The target is a bacterial L,D-TPase catalytic domain-containing protein.

Target sequence: MVDDIIVKSRDKETVAIVVNKSERSLTIYKGGIPFRVYSVGLGRNGSKDKLYAGDGATPEGRYHIIKKLANSHYYKALLINYPNEEDRRQFIREKRLGNIPRKAGMGGLIEIHGGGKDNMTYGCIALDNKPMDEVFNLVNVGTPVAIVGAVDYENSIAAAIKGL

Starting binder sequence: DDDDDEALREFRRRVRKLRRGYRRIYRKLKRLLRRAQDDGDADGARRYRKKMRLARIVFRFMLRMAVEFYREKRQ

The predicted pose of the binder on its target:
Amino acid sequence: MVDDIIVKSRDKETVAIVVNKSERSLTIYKGGIPFRVYSVGLGRNGSKDKLYAGDGATPEGRYHIIKKLANSHYYKALLINYPNEEDRRQFIREKRLGNIPRKAGMGGLIEIHGGGKDNMTYGCIALDNKPMDEVFNLVNVGTPVAIVGAVDYENSIAAAIKGL
Amino acid sequence: DDDDDEALREFRRRVRKLRRGYRRIYRKLKRLLRRAQDDGDADGARRYRKKMRLARIVFRFMLRMAVEFYREKRQ
């Protein structure tokens, strides 16, 4: 997941975002190289992978930016395509297993947004406003976003130098 | 509650993981370089030397960002 995003960023000389939940960090990769890192806030249960609306978790998976909001109630925002197809399959499976409240939906409207990294969210990824300005200006619709529990640094370095 | 100790522990943990990952890729590349040298593969040897230099550059970037991230958390 992270290694594929880094390789694509290098090969296309484009930007990619990696959110590391265990470190509460957002890293911008540019041309396959780490370029910027920012502190983030996560959902109230952000260490867990998101299963349903209202669980307070920040999702894990491979996403991309689908919308940029220059004026948001959280300063600026970048909407990702949560839920993706894997999230939908996981939701159906976990609901059948009884791990999701019967009336709970999957949720949606997961953003990387400003307003302060210390804001407690319901699953969004929160930045201070200055970092949010920088991220907002560096990324576009379609920019890949990997949200992971932890990063394997051997694989990250290997991906950055792969094919050279 | 003074969280400076927690920030320092997180920083040290991140640096340890980063150094471990770099050491693993370095050892892998060094073995590949030795094999290319033993086989007389001059082009392969040049590629692995270049990858070793690039891996060190990437590692130093990641280490710098870990230091910057730690400084940000202290604020």

All structures, and all judgments of whether a substitution strengthened, weakened or preserved binding, were computed rather than measured.

## Candidate 1: L18Y/F59L

In the starting binder, L18 on helix 1 rested against target Y153, while F59 on helix 2 only grazed target I157. L18Y/F59L was predicted to weaken binding greatly and was dropped. The candidate could not be placed reliably on the target, leaving no new contacts to read. Tyrosine may have been too bulky beside Y153, although its effect could not be separated from that of F59L.

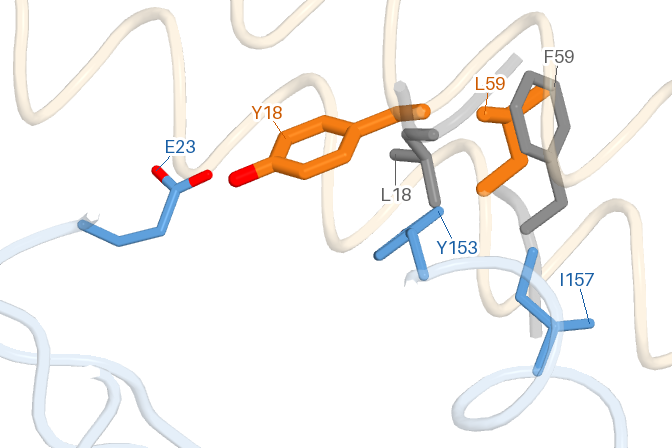
Binder substitutions L18Y/F59L near target E23, Y153 and I157, with old side chains in gray, new ones in orange and target residues in blue. These views use one predicted model apiece and draw its polar contacts as dashes; the text goes by what most predictions agree on, which may be fewer bonds.

## Candidate 2: M65L/E72Q

Both substitutions fell on helix 2, where M65 lay along target strand residues P34, F35, R36 and V37, and E72 brushed target V37 and S39. The modelled interaction got stronger, and this candidate became the parent sequence. L65 kept methionine's contacts, and Q72 hydrogen bonded to the V37 backbone. Binder R14 and A55 also gained contact with target Y153 and I161, respectively. Glutamine can donate a hydrogen bond where glutamate normally cannot, and leucine is less flexible than methionine, so either could have helped.

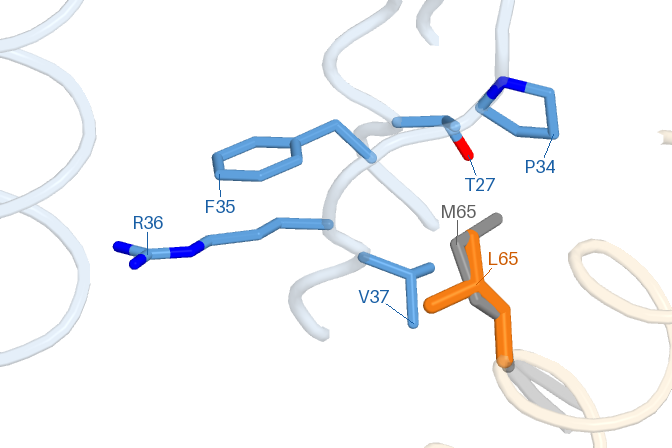
M65L beside target T27, P34, F35, R36 and V37.

## Candidate 3: L18E

L18E put a negative charge in place of the leucine touching target Y153. Predicted binding became much weaker, so the parent sequence was kept. No dependable bound structure emerged. A carboxylate is costly to pull out of water, and probably made a poor replacement for a nonpolar contact with the tyrosine ring.

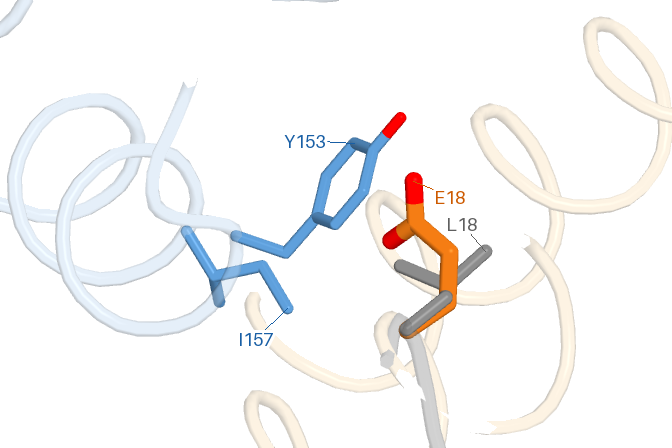
L18E overlaid on the parent's pose, with target Y153 and I157.

## Candidate 4: I25K

Binder I25, on helix 1, sat against I157 and A158 of a target helix. Replacing it with lysine was predicted to weaken binding severely, and isoleucine stayed. The complex was too uncertain to interpret, but these nonpolar target residues would likely offer nothing to compensate for burying a charge.

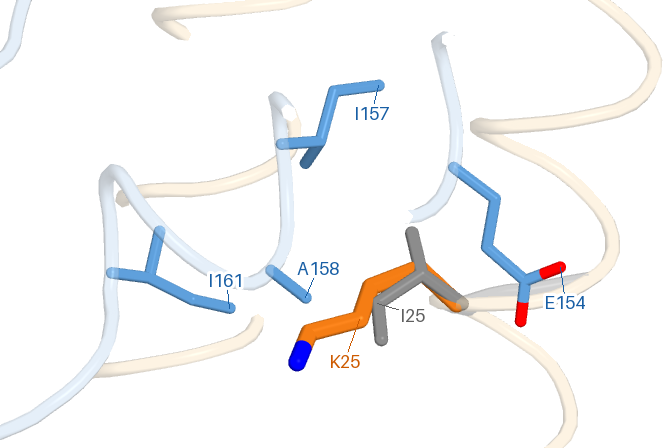
I25K overlaid on the parent's pose, with target E154, I157, A158 and I161.

## Candidate 5: R14H/M62Y

On helix 1, R14 formed a salt bridge with target E23 and touched target Y153. On helix 2, M62 contacted target P34, S156 and I157. With R14H/M62Y the modelled interaction got much stronger, and both substitutions entered the parent sequence.

H14 lay against E23 and Y153 and hydrogen bonded to both. Y62 retained methionine's partners, added target Y29 and Y153, and hydrogen bonded to Y29. Binder F61 also reached target P34, while A55 left target I161. Tyrosine plausibly filled the space between the target's strands and helix more completely, but the gain could not be divided between it and histidine.

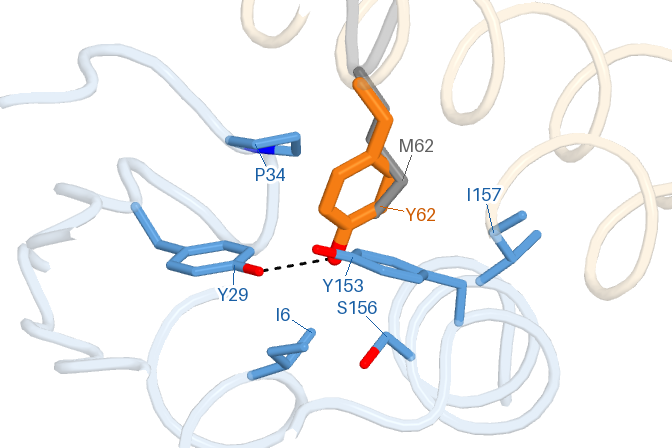
M62Y among target I6, Y29, P34, Y153, S156 and I157.

## Candidate 6: Y22E/A55H

Y22 on helix 1 leaned on target I157, and A55 on helix 2 made only marginal contact with target I157 and I161. The pair was predicted to weaken binding sharply and was not retained. No trustworthy arrangement of the complex was found. Both substitutions brought polar groups toward a hydrophobic patch, and histidine needed more room than alanine, so either might have been responsible.

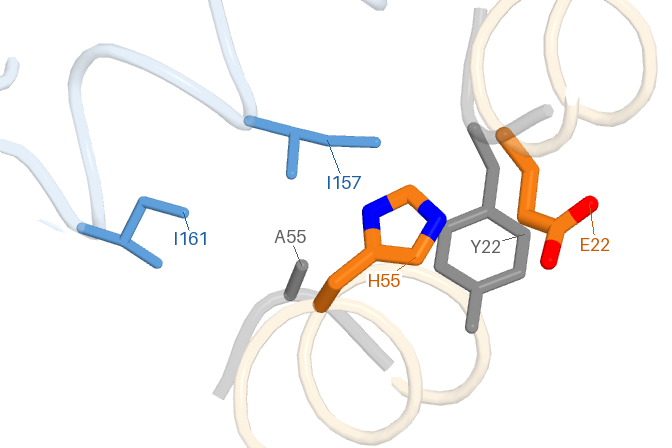
Y22E/A55H overlaid on the parent's pose, with target I157 and I161.

## Candidate 7: R47I/L65G

On helix 2, R47 hardly reached target L164, whereas L65 covered the target strand from P34 to V37. R47I/L65G left predicted binding about the same, and the parent sequence stood.

I47 remained peripheral, and G65 only skimmed V37. Binder V58, F61 and Y62 lost packing against target A160, I33 and Y29, respectively. Meanwhile, binder E10 and K17 formed salt bridges with target R24 and E23, and binder L29 met target I161. These gains may have offset the losses, suggesting that a side chain at position 65 was not indispensable.

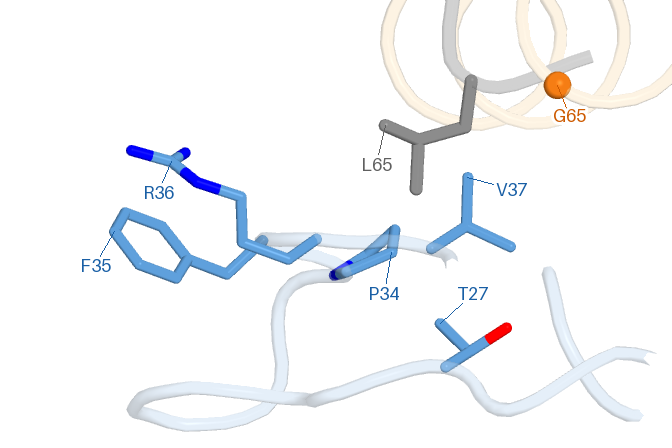
L65G beside target T27 and P34 through V37.

## Candidate 8: F61N

F61N exchanged the helix 2 ring touching target I33 and P34 for a small amide. The modelled interaction was essentially unchanged, and the parent sequence kept F61. Asparagine still contacted both residues, so an aromatic ring seemed unnecessary here. Elsewhere, binder R24 gained a salt bridge to target E154 and A55 touched target I161, while H14 lost its packing against target E23.

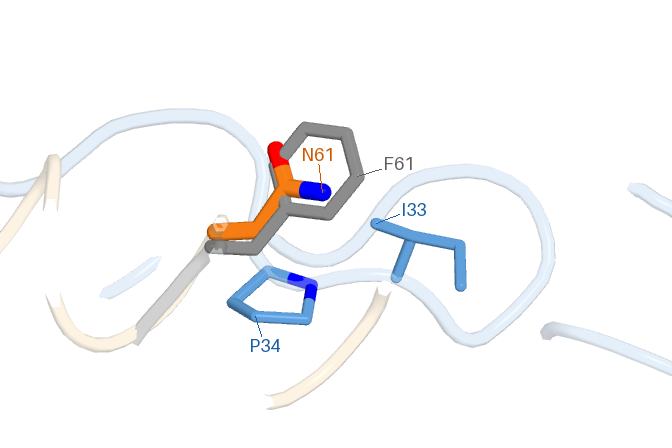
F61N next to target I33 and P34.

## Candidate 9: L18D/K51W

This candidate replaced binder L18, which met target Y153, and K51, which lay against target L164 from helix 2. Binding was predicted to be far weaker, and neither substitution was carried forward. The binder's placement was unresolved. Given the result for L18E, the acidic residue at position 18 was a likely cause, though the bulky tryptophan could have contributed.

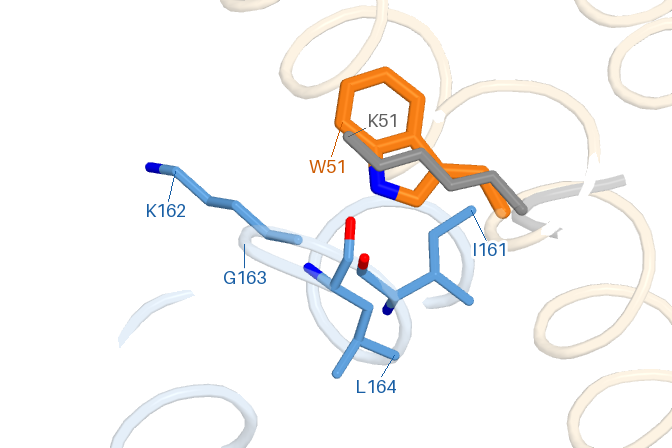
K51W overlaid on the parent's pose, with target I161, K162, G163 and L164.

## Candidate 10: L65E/Q72K

Binder L65 spanned target P34 through V37, and Q72 hydrogen bonded to that strand's backbone at V37. L65E/Q72K made the modelled interaction much weaker and was discarded. E65 touched only V37, K72 found no stable partner, and binder Y62 lost target S156. A charge against the strand's largely nonpolar surface and the missing hydrogen bond were both plausible costs.

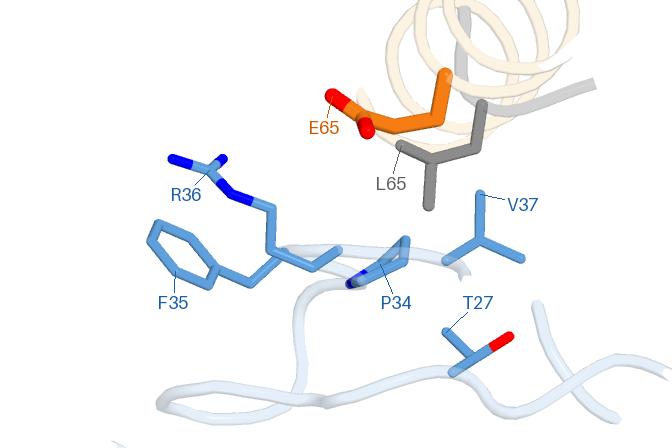
L65E with target T27, P34, F35, R36 and V37.

## Candidate 11: L65H

Here only binder L65, lying along target P34 through V37, was changed. Histidine was predicted to weaken binding greatly, so leucine remained. H65 held only V37. Binder V58 lost target I157 and A160, and F61 lost target I33. Although binder L29 reached target I161 and K51 hydrogen bonded to the target backbone at I161 and K162, this did not compensate. Since glycine had been tolerated, the likelier problem was a rigid, polar ring disturbing the seating of helix 2.

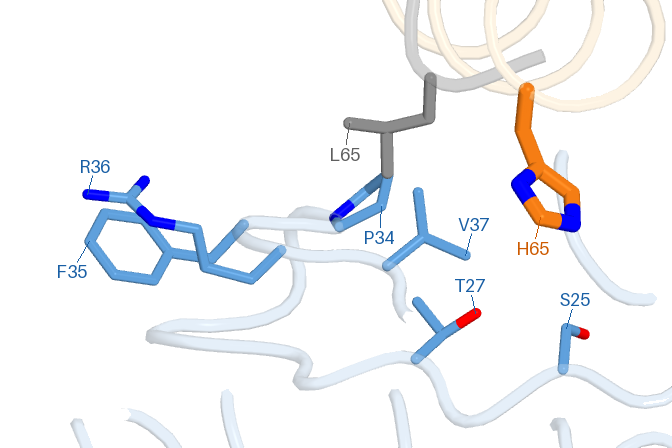
L65H near target S25, T27 and P34 through V37.

## Candidate 12: R24V/R47Y

Binder R24 on helix 1 rested on target E154, and R47 made glancing contact with target L164. The modelled interaction got weaker with R24V/R47Y, and both arginines were kept. V24 still touched E154, and Y47 stayed marginal. Binder I25 gained contact with E154, L54 met target I161, and K51 hydrogen bonded to the I161 backbone. These contacts did not explain the decline, though removing positive charge near E154 may have mattered.

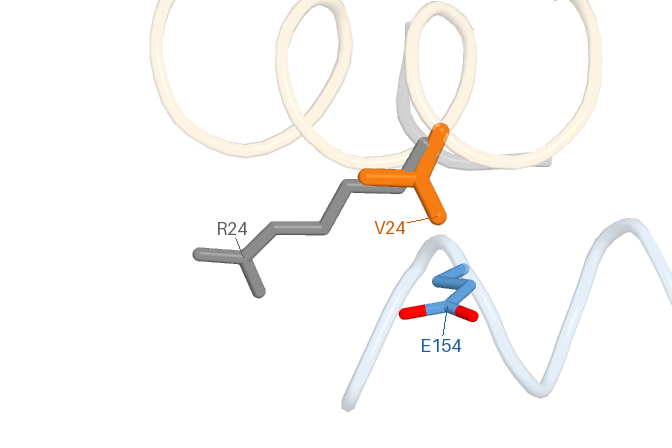
Binder substitution R24V beside target E154.

## Candidate 13: G21H/F61W

G21 on helix 1 scarcely met target Y153 and E154, while binder F61 contacted target I33 and P34. Enlarging both through G21H/F61W was predicted to weaken binding substantially, leaving the parent sequence in place.

H21 pressed against target E154 and N155 and hydrogen bonded to their backbone, and W61 extended to target F35. Binder A55 and Q72 also gained contacts. However, binder H14 lost its hydrogen bonds to target E23 and Y153, along with its packing against E23. The added bulk may have displaced interactions more valuable than those it created.

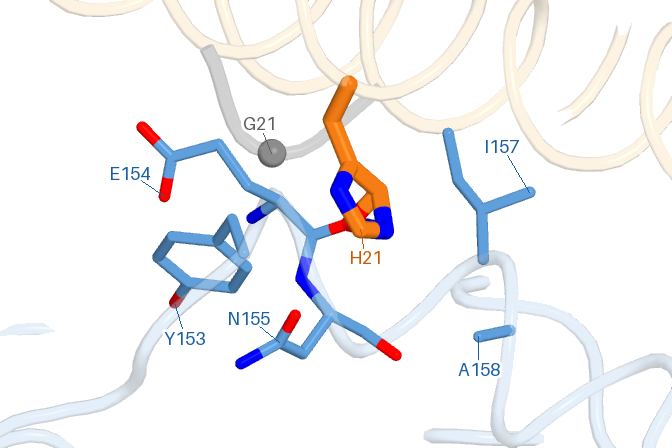
G21H among target Y153, E154, N155, I157 and A158.

## Candidate 14: L18I

L18I replaced the leucine against target Y153 with its beta-branched isomer. Predicted binding strengthened, and this became the parent sequence. I18 kept the Y153 contact, binder L54 and A55 both gained target I161, and Y62 lost target S156. Unlike the acidic and aromatic residues tried here, isoleucine preserved leucine's size and nonpolar character, and its different shape perhaps let the helices settle more favorably.

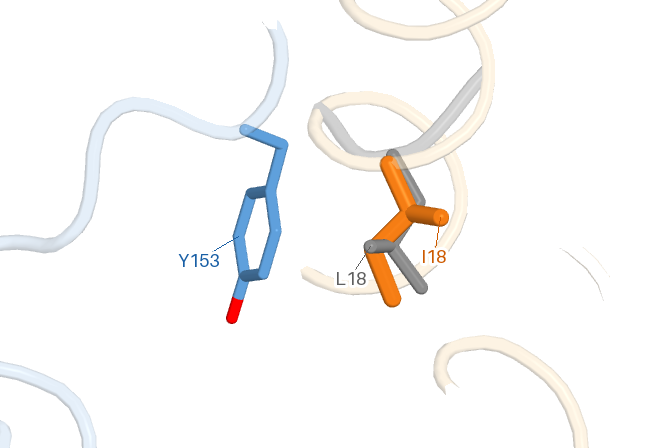
L18I against target Y153.

## Candidate 15: L65F

Phenylalanine replaced binder L65 over target P34 through V37. The modelled interaction got far weaker, and the substitution was dropped. F65 touched P34 and F35 but not R36 or V37, and binder F61 lost P34. Together with L65H, this suggested that rings fitted the site poorly, even when hydrophobic.

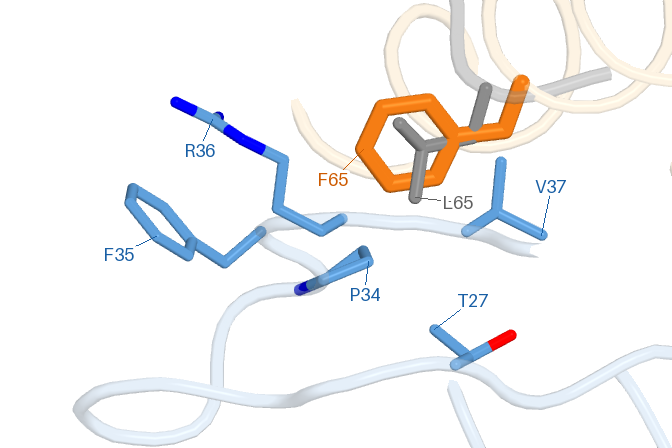
L65F alongside target T27 and P34 through V37.

## Candidate 16: Y22V/V58I

Binder Y22 and V58 met target I157 from different helices, with V58 also touching target A160. Y22V/V58I was predicted to weaken binding and was not adopted. V22 barely reached I157, I58 kept valine's partners, and binder A55 lost target I161. Reduced coverage of I157 was a likely cost, although crowding by the larger I58 could not be excluded.

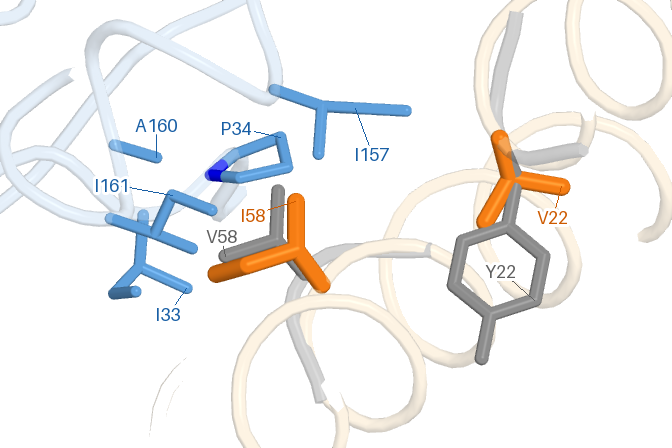
Y22V/V58I with target I33, P34, I157, A160 and I161.

## Candidate 17: F61N/F69L

On helix 2, F61 contacted target I33 and P34, and F69 lay across target S25, V37, Y38 and S39. The modelled interaction got stronger with F61N/F69L, and both were carried forward.

N61 only brushed its neighbors, and L69 kept S25, V37 and S39 but not Y38. Binder E10 gained a salt bridge with target R24, and K73 hydrogen bonded to the backbone of target E23. The smaller L69 may have allowed a closer approach. F61N alone had been neutral, but in an earlier parent sequence, so its share remained uncertain.

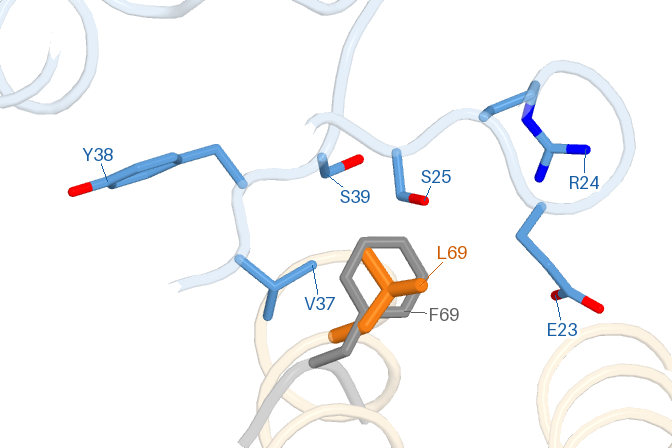
F69L near target E23, R24, S25, V37, Y38 and S39.

## Final design

Candidate 17 was the best overall, carrying R14H/L18I/F61N/M62Y/M65L/F69L/E72Q. Its interface was modelled with confidence, and it was predicted to bind much more strongly than the starting binder.

Final sequence: DDDDDEALREFRRHVRKIRRGYRRIYRKLKRLLRRAQDDGDADGARRYRKKMRLARIVFRNYLRLAVELYRQKRQ

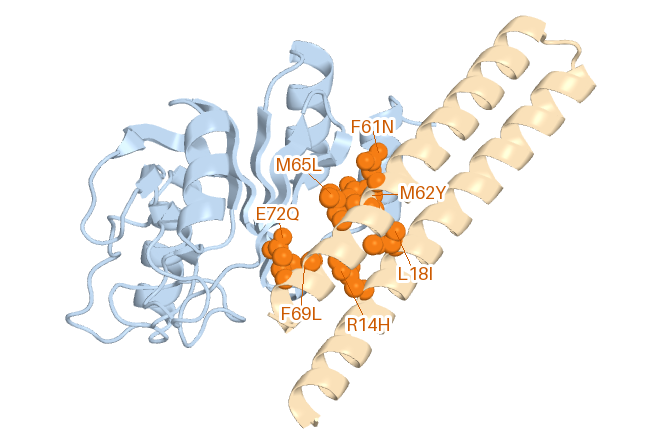
The final complex, with the target in pale blue, the binder in pale orange and side chains that differ from the start as orange spheres.

## What the predictions favored

Along the target helix bearing Y153, I157, A158 and I161, the predictions favored hydrophobic coverage: isoleucine over leucine at binder position 18, with Y22, I25, A55 and V58 retained. Every candidate that put a charge at 18, 22 or 25 fared far worse. Binder R24 and K28 remained beside target E154, supplying complementary charge.

Hydrogen-bonding rings were favored as a pair at binder positions 14 and 62, with histidine beside target E23 and Y153 and tyrosine reaching target Y29.

Along target strand residues I33 through S39, the preferred binder combination was L65, L69 and a backbone-bonding Q72. Position 65 accepted aliphatic side chains and, in one pairing, glycine, but rings and probably negative charge were best avoided. Position 61 needed no aromatic ring, and enlarging it together with G21 weakened predicted binding despite the new contacts.